# Design review: a helical minibinder for a Chromohalobacter Rap1a-domain protein

The starting design was a 63-residue minibinder that laid two helices against a mostly helical surface of its target, the Rap1a immunity protein domain-containing protein from Chromohalobacter. All structures and binding outcomes here were computed predictions, not measurements.

Target sequence: MVGEKRHGIRQAWGVALIVGLGLGGGGNAWGYFYNGADLLDFQQHYQQFRDGKAYDTSKFFTYTGYVLGVFDRLEAEESICAPGDIQGRDVLNDVAHYLDNTPGSWNDAASDVVTDALQDAYACQ

Starting design: SRRERFRRMLELAAEVLELVKQIQEGPAANAKYGATPASEAKIERLLEQLQETVDEFQELLDA

Co-folded model of the target and the binder:
């Protein structure tokens, strides 16, 4: 690990967007190594972004990519029926709400948690 | 359309993660060869590109 401080880079872009030198979660595989608790951590950085606070860029966009990727798959499979006017923020917020209110899911595979959240929110009739 | 917006958001998210990876590689190279004006300019360009990508994402998120 390079221990060099990069004060200028952090100061130049302020606290709203942070790029860390930390290693990502286990290896380079994402998605199938995460559980609900990992997603809960990542979605808090989405919330920080929405609140105009400092946020971890990798965590926020990992959350975003994960949720929208599962959403895309479920729409392609026709296993969810989201309203045609739904916004990206609505999808991200609905999954965040599910995570906050289902602590029993935090040990489940992240892909199952997001699938359950989206099928719960956008059930096809 | 909503489908095109969400596809673009997913593409932007992938681009952000790739940019973060490239930005993290810059300090490793600077540690090996020392920081130079060229290496610092590259990191600055990547950070500017990252901010532009995030700005586009935010516009789509709320569209």

On the binder's first helix, Arg2 formed a salt bridge with target Glu75, and Phe6 sat among target Phe71, Ile86, Gln87, Gly88 and Val91. Binder Met9 and Leu10 covered target Leu68. Both helices converged on target Phe61, through binder Val16, Leu17, Val54 and Phe57. At the end of the second helix, binder Leu61 and Asp62 engaged target Arg50 and Arg89.

Each mutant was built on the best design so far, the incumbent, and compared with it.

## V54Y and D62W

Together, V54Y and D62W were predicted to be severely damaging. Binder Val54 had rested on target Leu17 and Phe61, while Asp62 paired with target Arg50 and Arg89. The mutant could not be placed reliably on the target. Tyrosine may have crowded the site, and tryptophan cannot form salt bridges, so either could have been responsible.

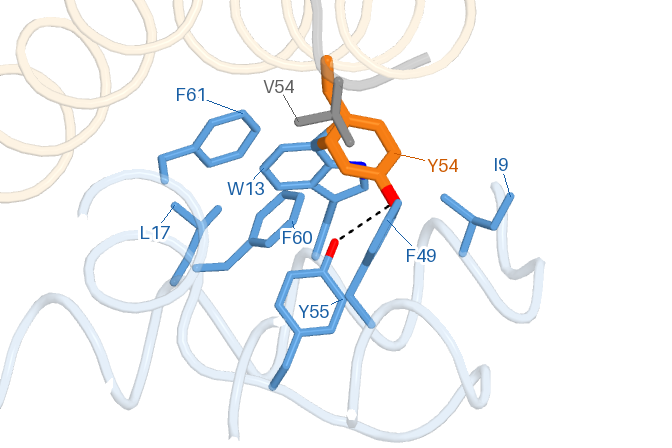
V54Y near target Leu17, Phe49 and Phe61, with the old side chain in gray, the new one in orange and target residues in blue. In every panel, a dashed line is a polar contact in that particular model; some don't hold up in repeat predictions, and the text doesn't count them.

## L50E and L61K

L50E with L61K was expected to hurt binding greatly. Binder Leu50 had touched target Leu17, and Leu61 had lain against target Arg50, Gly88 and Arg89. No trustworthy bound arrangement emerged. Both substitutions put charge in place of hydrophobic contacts, and the lysine may also have been repelled by the target's arginines.

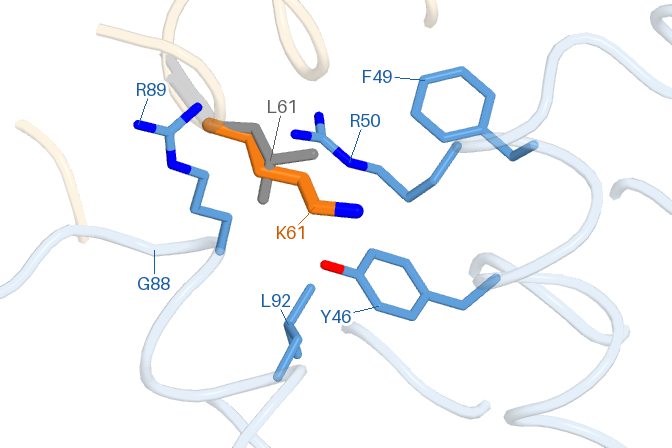
L61K laid onto the earlier design's pose, beside target Arg50, Gly88 and Arg89.

## P27Q

P27Q was predicted to be helpful, and this mutant became the incumbent. Binder Pro27, in the first helix, had made no lasting contact with the target, and Gln27 only grazed target Val19. So light a touch hardly explains the gain. Glutamine may instead have steadied the helix, since it has the backbone amide hydrogen that proline lacks.

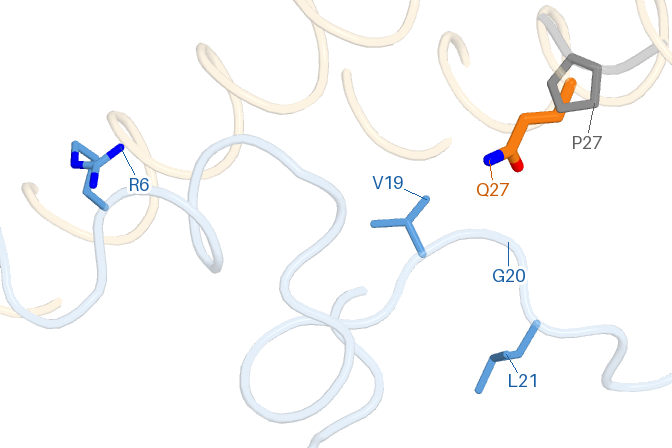
P27Q with target Val19, Gly20 and Leu21.

## V16Y and L17S

The mutant carrying V16Y and L17S was predicted to bind far worse. Binder Tyr16 kept valine's contact with target Phe61 and extended to Thr57 and Ser58, but Ser17 lost leucine's hold on target Ser58 and Phe61. Binder Val20 and Ile23 also lost contacts, suggesting that added bulk beside a new gap loosened this stretch of helix.

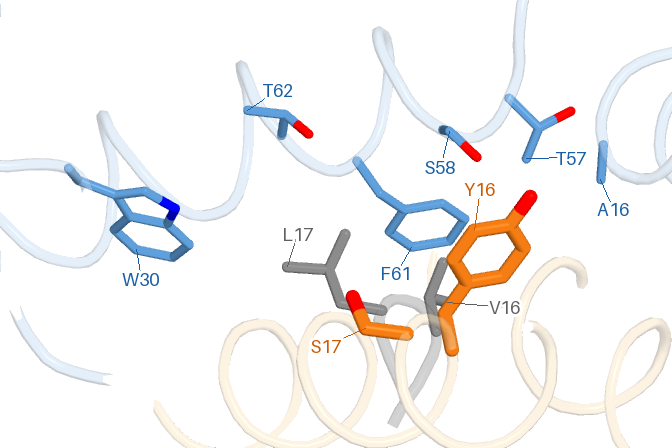
V16Y and L17S beside target Thr57, Ser58 and Phe61.

## A13P and Q24E

Combining A13P and Q24E was predicted to be harmful. Binder Ala13 had brushed target Phe61 and Thr64, whereas Pro13 pressed on target Phe61 and Gly65. Binder Glu24 gave up glutamine's contacts with target Val19 and Gly20 for faint ones with Val2 and Ala16. The binder shifted, and its Leu17 left target Phe61. A mid-helix proline may have distorted the backbone, though its effect was not isolated.

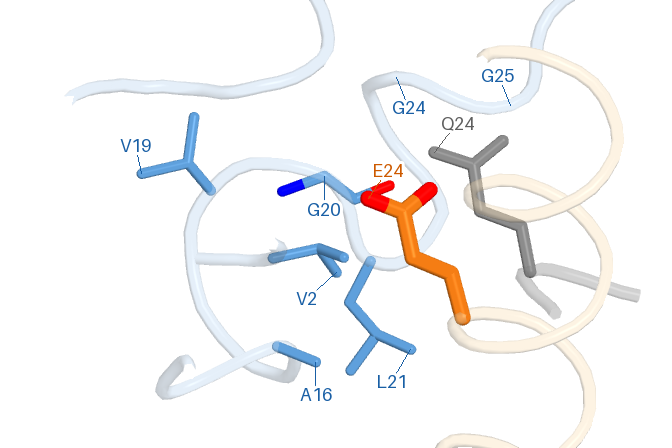
Q24E with target Val2, Ala16, Val19 and Gly20.

## A13S and L61I

A13S and L61I were predicted to be tolerated, leaving the design about level with the incumbent, and were not carried forward. Binder Ser13 turned alanine's light touches into contact with target Phe61 and a hydrogen bond to Thr64. Binder Ile61 traded target Arg50 and Gly88 for Tyr46 and Leu92, while keeping the backbone hydrogen bond with Arg89. Staying small at one site and aliphatic at the other probably preserved the fit.

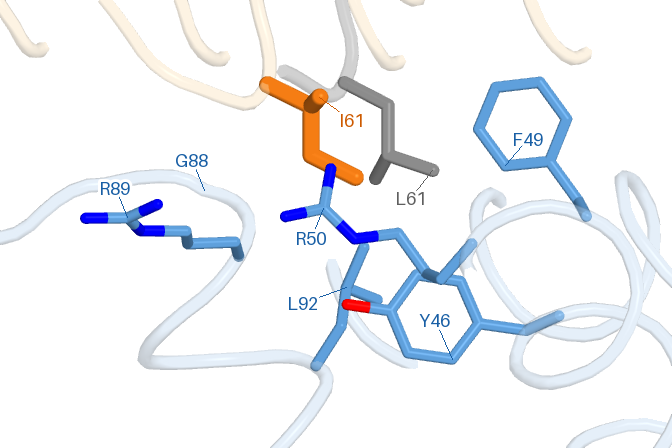
L61I among target Tyr46, Arg50, Arg89 and Leu92.

## V16W and V20S

V16W plus V20S was expected to hurt badly. Binder Trp16 spread from target Phe61 onto Thr57 and Ser58, while Ser20 lost valine's contacts with target Val19 and Thr57. The binder moved, and its Leu17 came off target Ser58 and Phe61. The large indole ring seems to have taken over surface that its neighbor had covered.

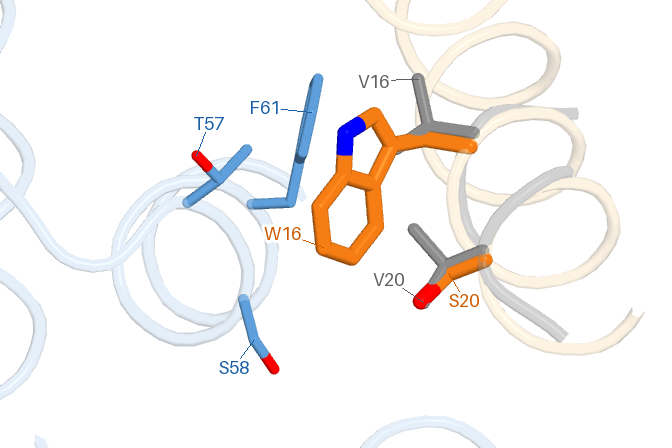
V16W and V20S near target Thr57, Ser58 and Phe61, with the old binder laid onto the new pose.

## F6S and L50Y

The prediction for F6S with L50Y was severe harm. In the incumbent, Phe6 filled a pocket formed by target Leu68, Phe71, Ile86, Gln87, Gly88 and Val91, and binder Leu50 met target Leu17. The mutant had no dependable placement. Serine would leave that pocket largely empty, although the bulkier tyrosine may have contributed too.

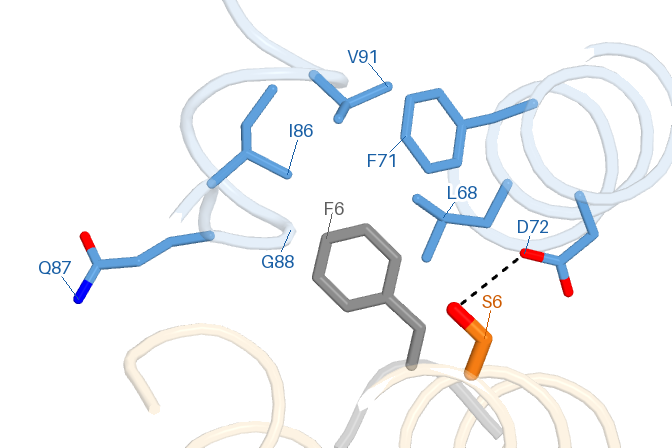
F6S amid target Leu68, Phe71, Ile86 and Val91.

## L10G and Q58M

L10G and Q58M were jointly predicted to be very damaging. Binder Gly10 lost leucine's contacts with target Gly65 and Leu68, while Met58 kept glutamine's contact with target Phe49 and added Phe60. The pose changed, and binder Val20 and Ile23 lost contacts. Glycine offers no side chain and tends to destabilize helices, which probably outweighed anything methionine added.

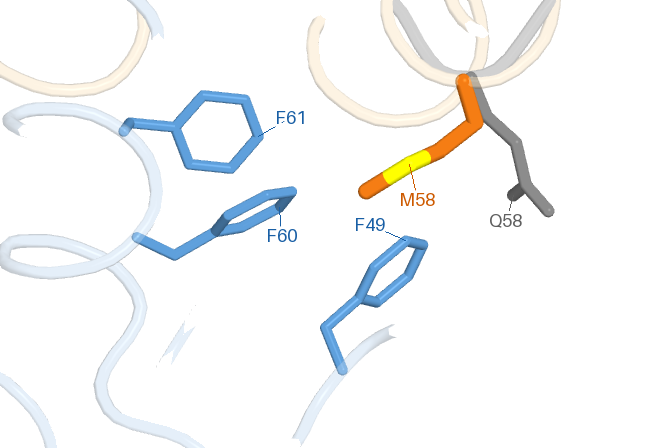
Q58M beside target Phe49 and Phe60, with the old binder laid onto the new pose.

## V20L

On its own, V20L was expected to hurt. Binder Leu20 stayed on target Thr57 but exchanged Val19 for Ser58. Elsewhere, binder Ala13 settled against target Phe61, while binder Ile23 and Leu50 parted from target Val19 and Leu17, respectively. Since both side chains are hydrophobic, the cost likely came from leucine's length or shape.

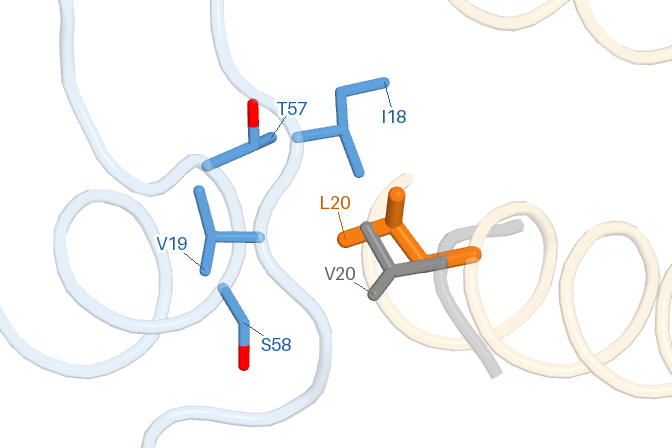
V20L with target Val19, Thr57 and Ser58.

## Q51M and V54L

Pairing Q51M with V54L was predicted to be strongly harmful. Binder Gln51 had only skimmed target Leu17, whereas Met51 reached target Gly8 and Ile9. Binder Leu54 sat on target Phe61 as valine had, and binder Ile23 lost target Val19. With contacts gained as well as lost, the structure did not account for so large a decline.

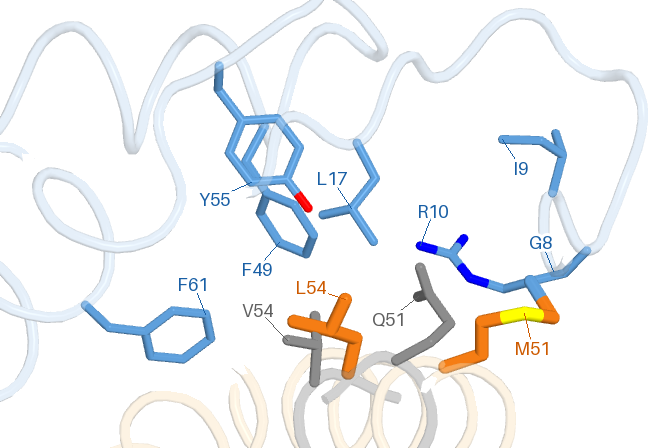
V54L and Q51M near target Gly8, Ile9, Leu17 and Phe61.

## E44R and F57I

A heavy loss of binding was predicted for E44R with F57I. Binder Glu44 had been just within reach of target Arg10, and Phe57 had nestled against target Phe60, Phe61 and Thr64. The mutant's position on the target was uncertain. Isoleucine may have been a poor replacement for a flat ring in that aromatic cluster, and the new arginine may have repelled target Arg10.

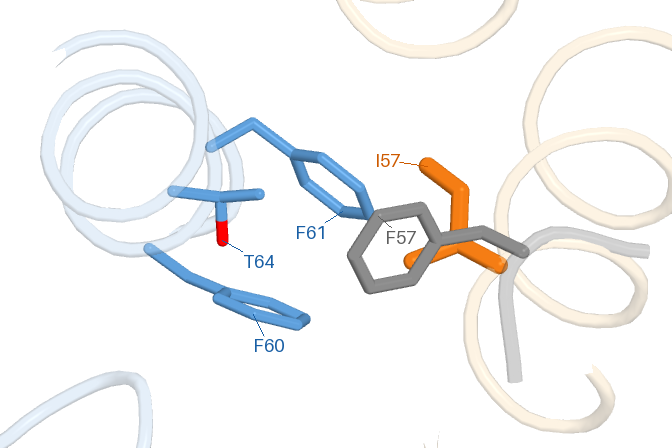
F57I laid onto the earlier design's pose, with target Phe60, Phe61 and Thr64.

## Q24V and L61H

Q24V and L61H together were predicted to be highly damaging. Binder Gln24 had lain on target Val19 and Gly20, and Leu61 on target Arg50, Gly88 and Arg89. No convincing complex was obtained. A polar imidazole may suit the carbon stems of those arginines less well than an aliphatic side chain, but the valine could share the blame.

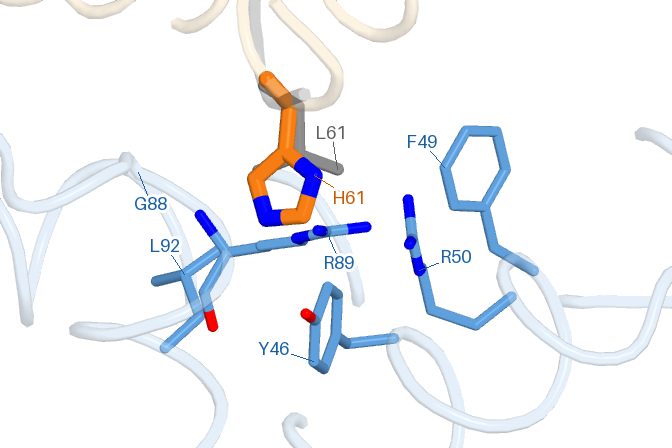
L61H laid onto the earlier design's pose, near target Arg50, Gly88 and Arg89.

## F6L and D62E

F6L with D62E was expected to hurt substantially. Of the pocket that phenylalanine had filled, binder Leu6 reached only target Phe71. Binder Glu62 kept the salt bridge to target Arg50 but lost the one to Arg89, and its backbone hydrogen bond moved from target Gln87 to Arg89. Binder Leu61 also lost its backbone bond to that arginine. Even these conservative substitutions apparently disturbed the fit of both helices.

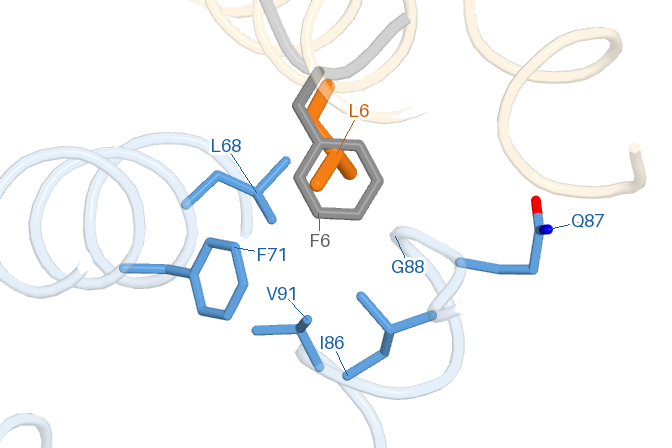
F6L among target Leu68, Phe71, Ile86 and Val91.

## V16Q

The single substitution V16Q was predicted to be severely harmful. Binder Gln16 left valine's partner, target Phe61, for Tyr55, Thr57 and Phe60, and hydrogen-bonded to Tyr55. The binder shifted, its Phe6, Met9 and Leu10 losing target Ile86, Leu68 and Gly65, respectively. As with tyrosine and tryptophan, a longer side chain here seemed to find new partners at the expense of the rest of the helix.

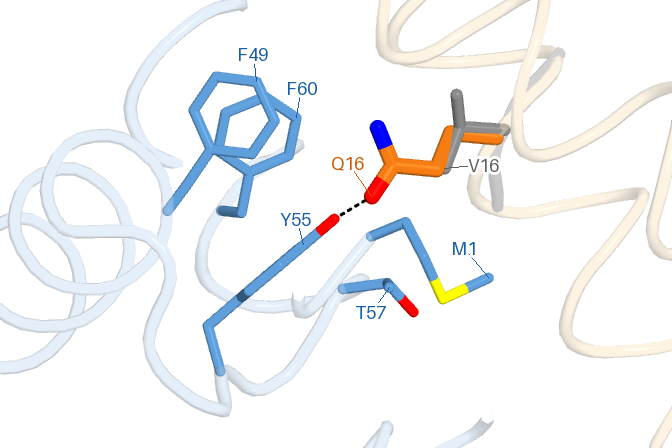
V16Q near target Tyr55, Thr57 and Phe60, with the old binder laid onto the new pose.

## F6D and E44Q

F6D combined with E44Q was predicted to do major damage. Binder Asp6 lost the ring's pocket contacts and brought a negative charge close to target Glu75. Binder Gln44 lost only a marginal contact with target Arg10. The unfilled pocket and charge repulsion were the likelier causes, though the substitutions were not separated.

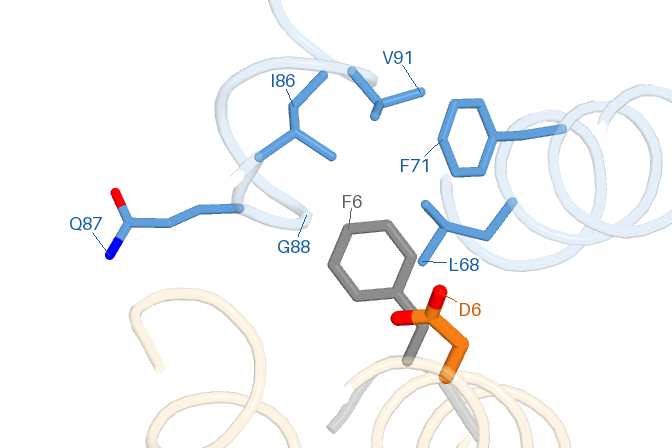
F6D with target Leu68, Phe71, Ile86 and Val91.

## L10I and Q58E

L10I with Q58E was predicted to be advantageous, and both joined P27Q in the incumbent. Binder Ile10 kept target Leu68 but released Gly65, and Glu58 lay on target Phe49 as glutamine had. Binder Arg7 gained a salt bridge with target Asp72, and binder Ala13 closed on target Phe61, while contacts from binder Val20, Ile23 and Leu50 to target Val19 or Leu17 lapsed. The new salt bridge may explain the gain, but neither substitution could be credited alone.

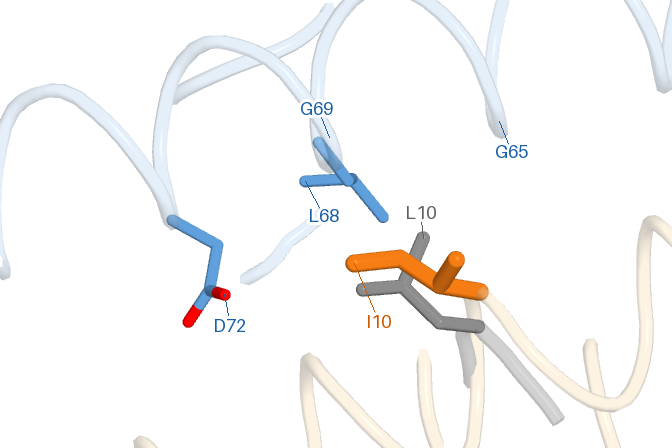
L10I beside target Gly65, Leu68, Gly69 and Asp72.

## F6W

F6W was expected to hurt sharply. Binder Trp6 retained most of phenylalanine's pocket contacts but missed target Val91, and binder Ala13 lost its contact with target Phe61. These modest changes explained the size of the drop poorly. Possibly the larger ring could not seat as deeply.

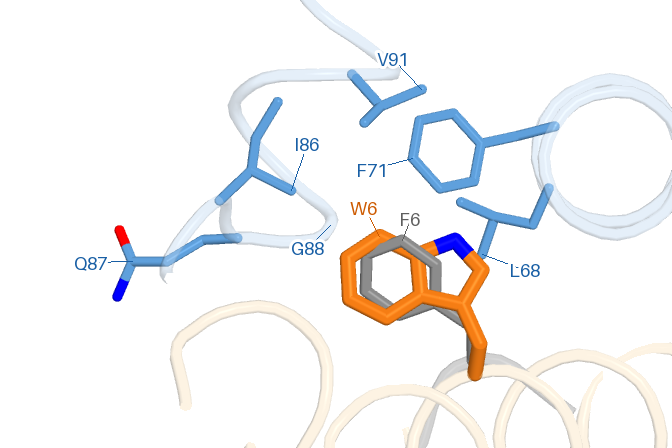
F6W amid target Leu68, Phe71, Ile86 and Val91.

## Q24L and Q51N

Q24L alongside Q51N was predicted to be very harmful. Binder Gln24 had brushed target Ile18, whereas Leu24 rested on target Ile18 and Gly20. Binder position 51 had no lasting contact before or after. Binder Met9 gained target Gly88, but the salt bridge between binder Arg7 and target Asp72 disappeared. That distant loss may have mattered more than the added hydrophobic contact.

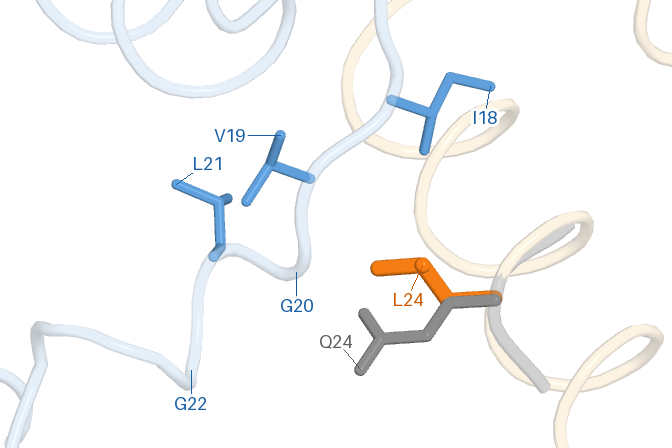
Q24L near target Ile18, Val19 and Gly20.

## The design with L10I, P27Q and Q58E

The best design overall carried L10I, P27Q and Q58E. It was predicted to bind far better than the start, with a confidently modelled interface.

Final design: SRRERFRRMIELAAEVLELVKQIQEGQAANAKYGATPASEAKIERLLEQLQETVDEFEELLDA

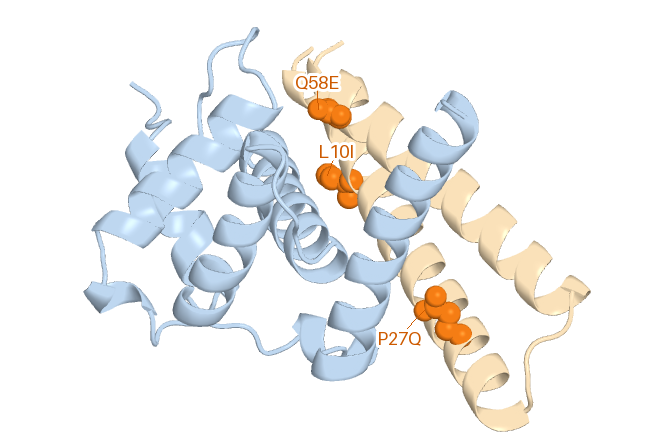
The whole final complex, with the target in pale blue, the binder in pale orange and side chains that differ from the start as orange spheres.

The predictions favored phenylalanine at binder position 6, in the pocket lined by target Leu68, Phe71, Ile86 and Val91. Every replacement there fared far worse, although only tryptophan was tried alone. Around target Phe61 and Thr57, they favored compact valines at binder positions 16 and 20, each supported by a single substitution. Paired substitutions suggested keeping binder Leu17, Val54 and Phe57, a small residue at 13, and leucine or isoleucine at 10 and 61.

Complementary charges flanked this hydrophobic core: binder Arg2, Arg3 and Arg7 faced the acidic patch of target Asp72 and Glu75, and binder Asp62 bridged target Arg50 and Arg89. Glutamine was preferred to proline at binder position 27. On the whole, the predictions favored avoiding proline or glycine in the first helix, charge at hydrophobic contacts, and longer side chains that gained a local contact while unseating their neighbors.